The starting design was an 89-residue helical minibinder, modelled against the strands and loops of a cupin type-2 domain-containing protein.

Target sequence: MSDVQTETLADLSGEPHATVFADGPRTVRLSLAAGESLPEHDHPGVDVLLVGLGGHLTVELDGEPHDLRDGDVLRVAGEHRIEPRAREDSTALVVLAPREGDDA

Starting binder sequence: SISEEMRRIFKVMLEMVKDMQKVLEETGGKISPKELLRIMEERYGGSKEGKNVLSDPNLKVKLERAKTPEEAMRVLREVRREAEEMLRQ

The binder's first helix lay against target Pro16, Glu36 and Pro39, and its third ran alongside target His17, Ala18 and Thr19. Helix 4 covered target Arg26, Val28, Leu96 and much of the stretch from His41 to Val46, while helix 5 also reached target Pro39. All structures and binding effects described here came from computation rather than experiment.

The first mutant, E82M in helix 5, ranked far worse than the starting design. Binder Glu82 had rested against target Pro39, but with methionine the complex could not be modelled reliably, so there were no new contacts to explain the result. The starting design was retained.

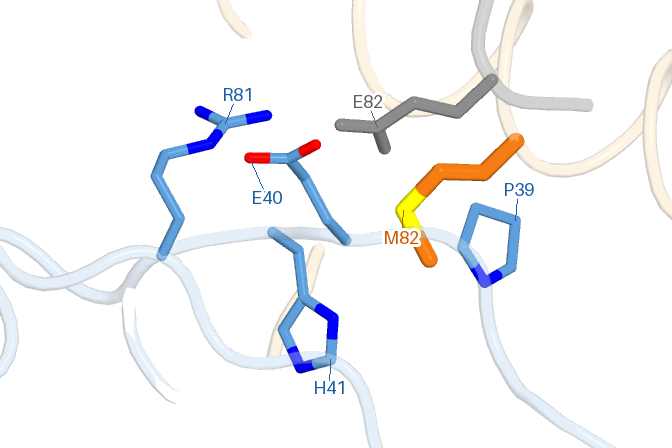
Binder mutation E82M is shown with the old side chain gray, the new one orange, and target Pro39, Glu40, His41 and Arg81 blue. Dashes in these pictures mark polar contacts in a single prediction; the text follows the consensus of the predictions, so the two can differ.

The double mutant N52S/E82Q was predicted to improve binding greatly and became the best design so far. In helix 3, binder Ser52 kept asparagine's hydrogen bonds to the backbone of target Glu15 and His17, though it no longer packed against His17. Binder Gln82 stayed on target Pro39 and added a hydrogen bond to the backbone of target Glu40. An amide can donate hydrogen bonds where a carboxylate cannot, which may suit this loop, but neither mutation was tested alone.

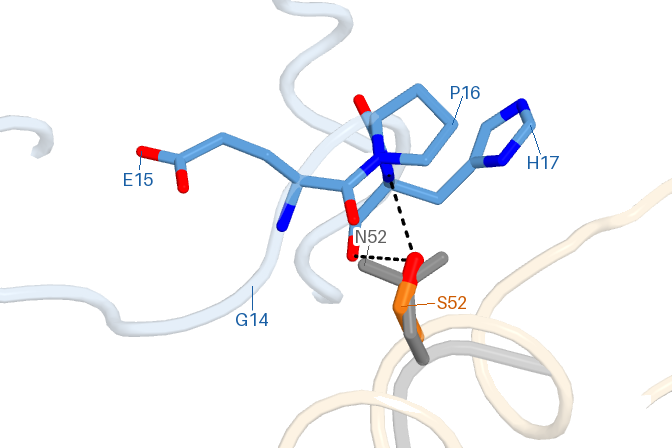
Binder mutation N52S is shown beside target Gly14, Glu15, Pro16 and His17.

M6R, in helix 1, ranked far worse and was dropped. Binder Met6 had packed against target Pro16 and Glu36. Arginine kept the first contact and formed a salt bridge with Glu36, but binder Ser52 lost its hydrogen bond to the backbone of target His17. The site probably suited methionine's flexible, nonpolar chain better than a bulky charged group.

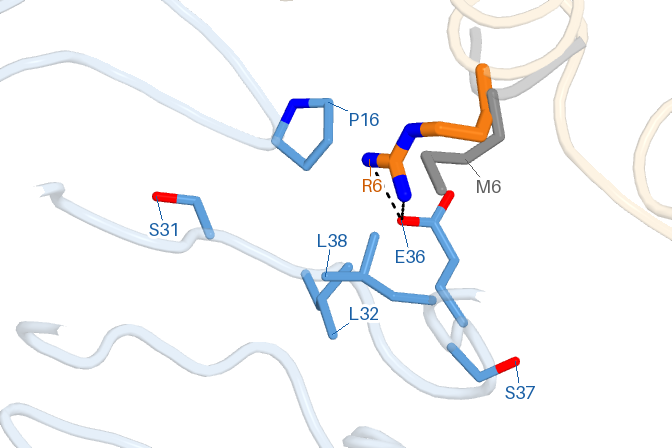
Binder mutation M6R appears with target Pro16, Leu32, Glu36 and their neighbors.

With V61Y in helix 4, predicted binding was essentially unchanged. Binder Val61 had touched target Arg26, and tyrosine also reached target Val46 and Leu96, while binder Lys62 gained contact with target His43. The extra packing brought no evident advantage, and valine stayed.

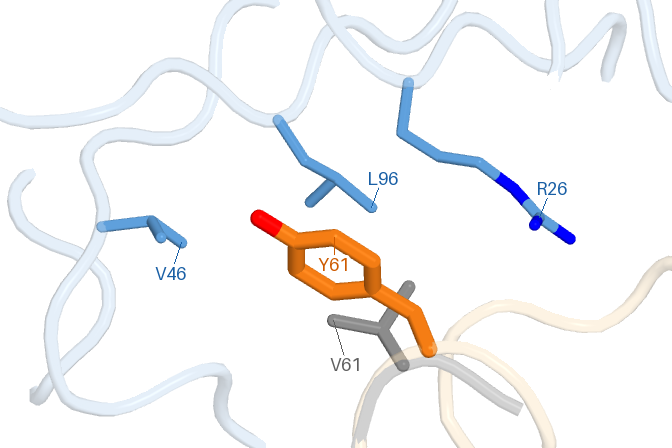
Target Arg26, Val46 and Leu96 are drawn around binder mutation V61Y.

The helix 1 mutation I9Y ranked better and was carried forward. Like isoleucine, binder Tyr9 packed against target Pro16, but it also made a hydrogen bond to target His17. Aromatic rings sit well against proline, and the gain plausibly came from preserving that contact while bringing a hydroxyl within reach of the histidine.

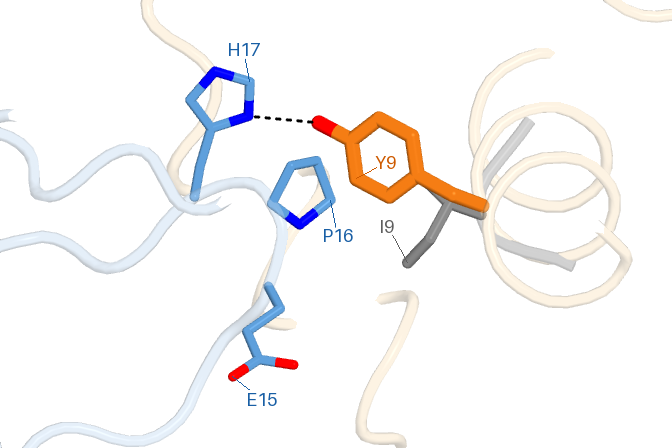
Binder mutation I9Y is shown with target Glu15, Pro16 and His17.

E5R, one helical turn away, was predicted to improve binding and joined the best design so far. Binder Glu5 had placed its negative charge near target Glu36. Arginine instead formed salt bridges with target Glu15 and Glu36 and a hydrogen bond to the backbone of target Ser31. Reversing the charge apparently turned repulsion into attraction at this acidic patch.

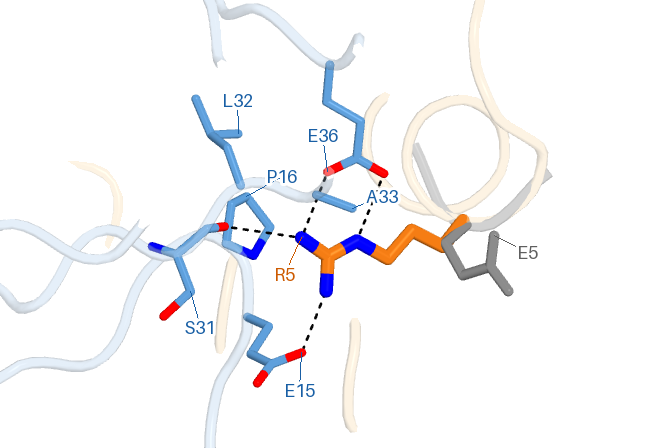
Binder mutation E5R appears among target residues including Glu15, Ser31 and Glu36.

P57H/E78F, in helices 4 and 5, ranked far worse and was discarded. Binder Pro57 had fitted against target His17, Val28 and Leu96; histidine lost His17 and picked up target Arg26 and Thr27. Replacing binder Glu78 removed a like charge near target Asp42, but phenylalanine found no lasting partner. Disturbing the compact proline's fit was a plausible cause, although the two effects could not be separated.

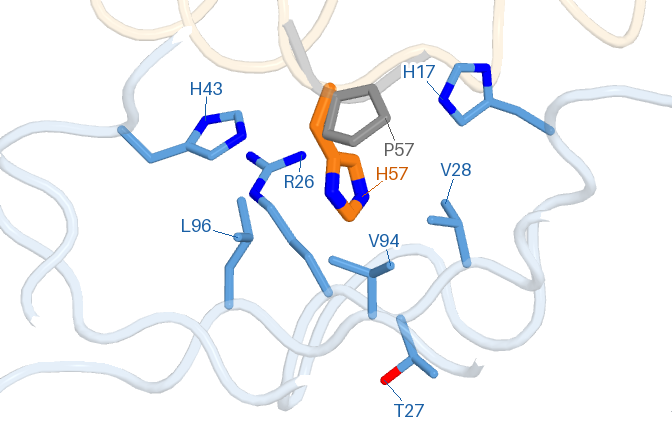
Binder mutation P57H is shown with target residues including His17, Arg26, Thr27, Val28 and Leu96.

K62T, in helix 4, was predicted to impair binding. Binder Lys62 had held target Asp42 through both a salt bridge and a backbone hydrogen bond, whereas threonine only grazed target Asp42 and His43. A short, neutral side chain presumably lacked the reach and charge for this loop, and lysine was kept.

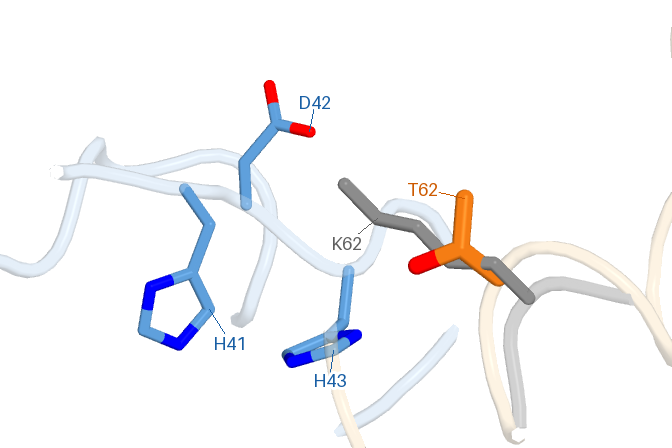
Target His41, Asp42 and His43 are drawn beside binder mutation K62T.

For M6I/S52H the ranking was far worse, and neither mutation was kept. Binder Ile6 still touched target Glu36 but lost methionine's contacts with target Pro16 and Leu32. Binder His52 lay against target Gly14 and Glu15 and gave up the backbone hydrogen bond to target His17. Binder Ser55, Pro57 and Lys60 also lost some packing, suggesting that the branched isoleucine, the larger histidine or both had shifted how the binder sat.

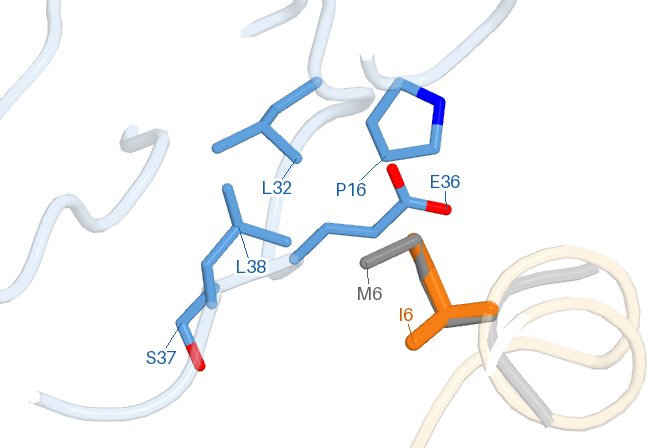
Binder mutation M6I appears with target Pro16, Leu32, Glu36, Ser37 and Leu38.

The mutant R5H/S55V ranked worse and was set aside. Binder His5 touched target Glu15 and hydrogen-bonded to its backbone, but arginine's salt bridges were gone. In helix 3, binder Val55 kept only target His17, losing serine's packing on target Ala18 and Thr19 and its hydrogen bond to the latter. Histidine is mostly uncharged and valine has no hydroxyl, so either could have contributed.

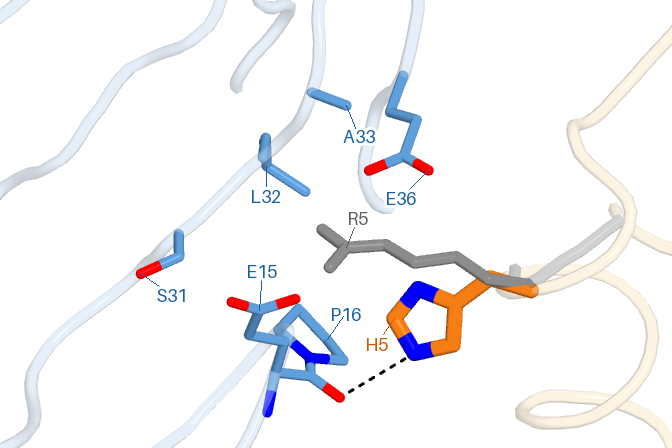
Binder mutation R5H is shown with target Glu15, Ser31, Glu36 and nearby residues.

M6R/F10L was predicted to impair binding severely and was not adopted. Binder Arg6 paired with target Glu36 and left target Pro16 and Leu32, while binder Arg5 lost its own bridge to that glutamate, as though the arginines competed. Binder Leu10 did not maintain phenylalanine's contact with target Pro39. Since M6R alone had already ranked far worse, the effect of F10L remained uncertain.

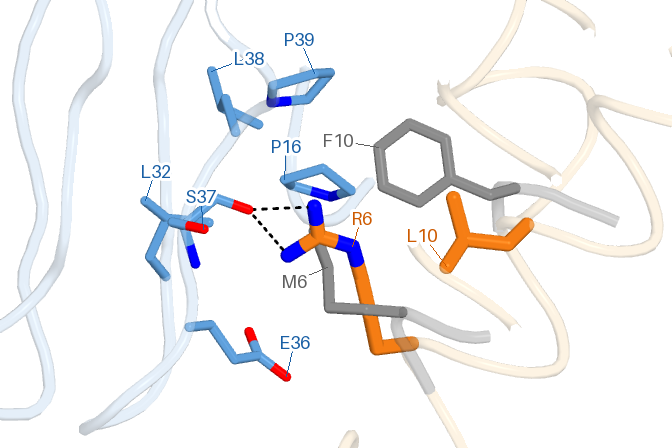
Binder mutations M6R/F10L appear with target residues including Pro16, Leu32, Glu36 and Pro39.

M86K, in helix 5, left the ranking about where it was. Binder Met86 had touched target Pro39; lysine kept that contact, added target Leu38, and hydrogen-bonded to the side chain and backbone of target Ser37. Such bonds may only repay the cost of taking polar groups away from water. Methionine remained.

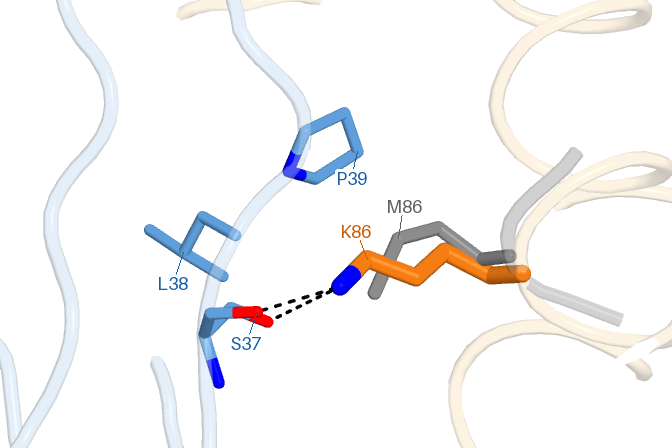
Target Ser37, Leu38 and Pro39 are drawn next to binder mutation M86K.

The pair R5T/Q82Y ranked worse and was rejected. Binder Thr5 merely brushed target Glu36, with none of arginine's salt bridges. Binder Tyr82 packed against target Pro39 and His41 but lacked glutamine's hydrogen bond to the backbone of target Glu40. Either loss of polar contact could have been responsible.

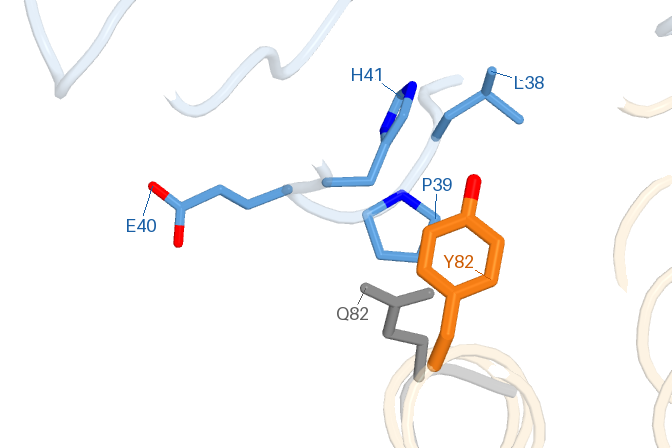
Binder mutation Q82Y is shown with target Leu38, Pro39, Glu40 and His41.

R65F, in helix 4, made no appreciable difference to predicted binding and was not carried forward. Binder Arg65 had packed against target Val46, hydrogen-bonded to the backbone of target Gly45 and formed a salt bridge with target Asp102. Phenylalanine lay against target Val46 and Pro98. Perhaps gains and losses balanced, or arginine's polar contacts were worth little.

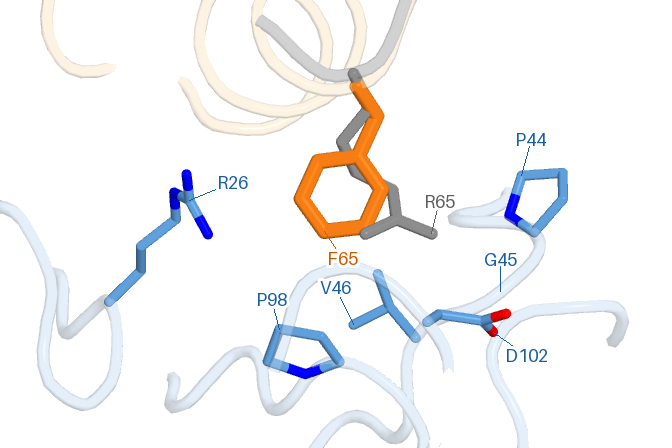
Binder mutation R65F appears with target residues including Gly45, Val46, Pro98 and Asp102.

R65Q/M86R ranked about level with the best design so far, which was retained. Binder Gln65 lost arginine's polar contacts and only skimmed target Pro44 and Val46, while binder Arg86 added hydrogen bonds to target Ser37 and the backbone of target Leu38. Together with the single mutants, this suggested two tolerant positions.

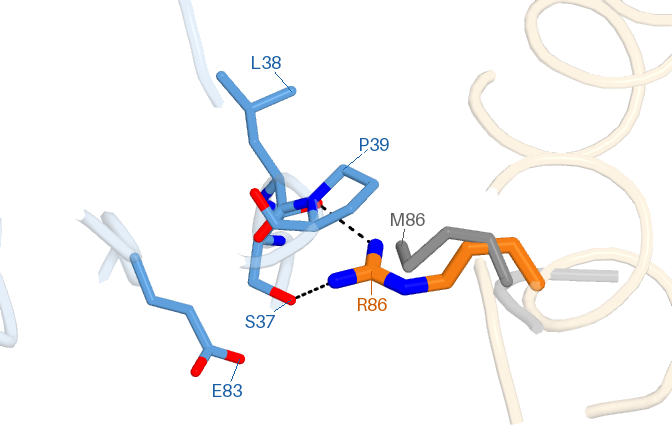
Target Ser37, Leu38, Pro39 and Glu83 are drawn around binder mutation M86R.

S3P/R65P was predicted to impair binding and was dropped. In the binder's opening loop, Pro3 still touched target Glu36 but lacked serine's hydrogen bond to it, and binder Pro65 made no persistent contact. Because position 65 had tolerated other replacements, strain from proline in helix 4 or the lost bond at position 3 seemed likelier causes than the missing arginine.

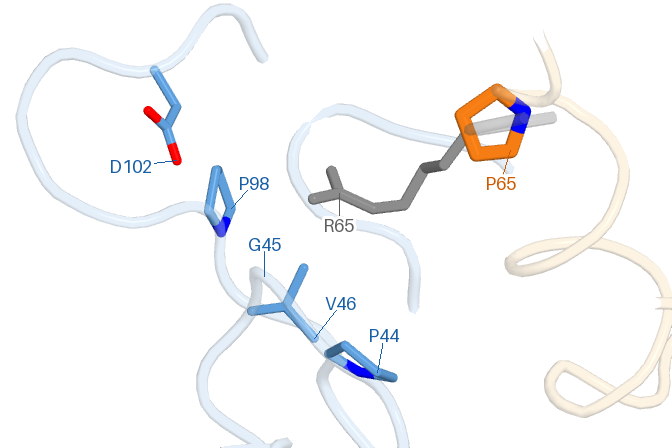
Binder mutation R65P is shown with target Pro44, Gly45, Val46, Pro98 and Asp102.

D56A, in the loop before helix 4, ranked worse, so aspartate stayed. Both side chains packed against target His17, and the contacts did not explain the difference. Aspartate often caps the start of a helix and may have steadied the binder itself.

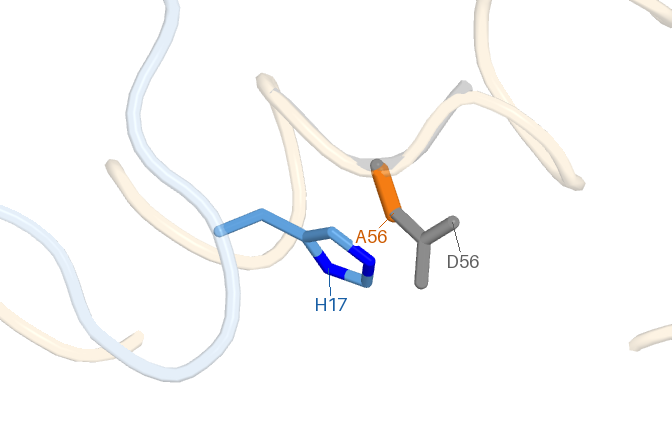
Binder mutation D56A appears beside target His17.

The best design overall carried E5R/I9Y/N52S/E82Q. It ranked far better than the start, and its interface was predicted with confidence.

Final binder sequence: SISERMRRYFKVMLEMVKDMQKVLEETGGKISPKELLRIMEERYGGSKEGKSVLSDPNLKVKLERAKTPEEAMRVLREVRRQAEEMLRQ

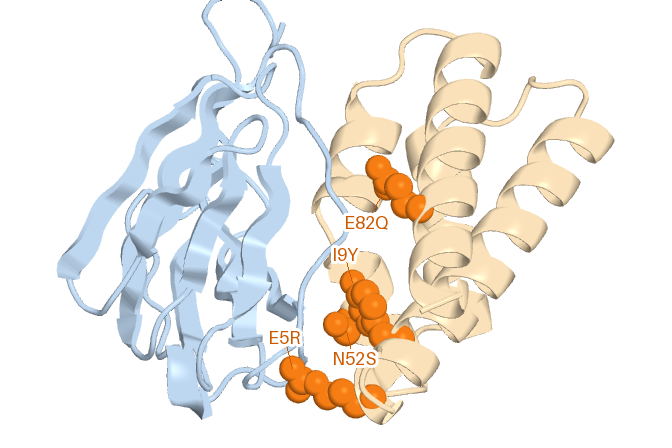
The final complex shows the target pale blue, the binder pale orange, and the side chains changed by E5R/I9Y/N52S/E82Q as orange spheres.

Against this target, the predictions favored a binder whose first helix offered Arg5 to target Glu15 and Glu36, a flexible nonpolar Met6 to target Pro16 and Leu32, and a hydrogen-bonding aromatic Tyr9 to target Pro16 and His17. They also favored keeping binder Asp56 and a long, positive Lys62 facing target Asp42. Evidence from paired mutations supported small polar serines at binder positions 52 and 55, a compact proline at 57, and glutamine at 82 beside the backbone of target Glu40. Binder positions 61, 65 and 86 accepted some substitutions without predicted gain. The changes to avoid were arginine at 6, methionine at 82 and shortening at 56 or 62, and, less certainly, isoleucine at 6, histidine at 52 or 57, and proline at 3 or 65.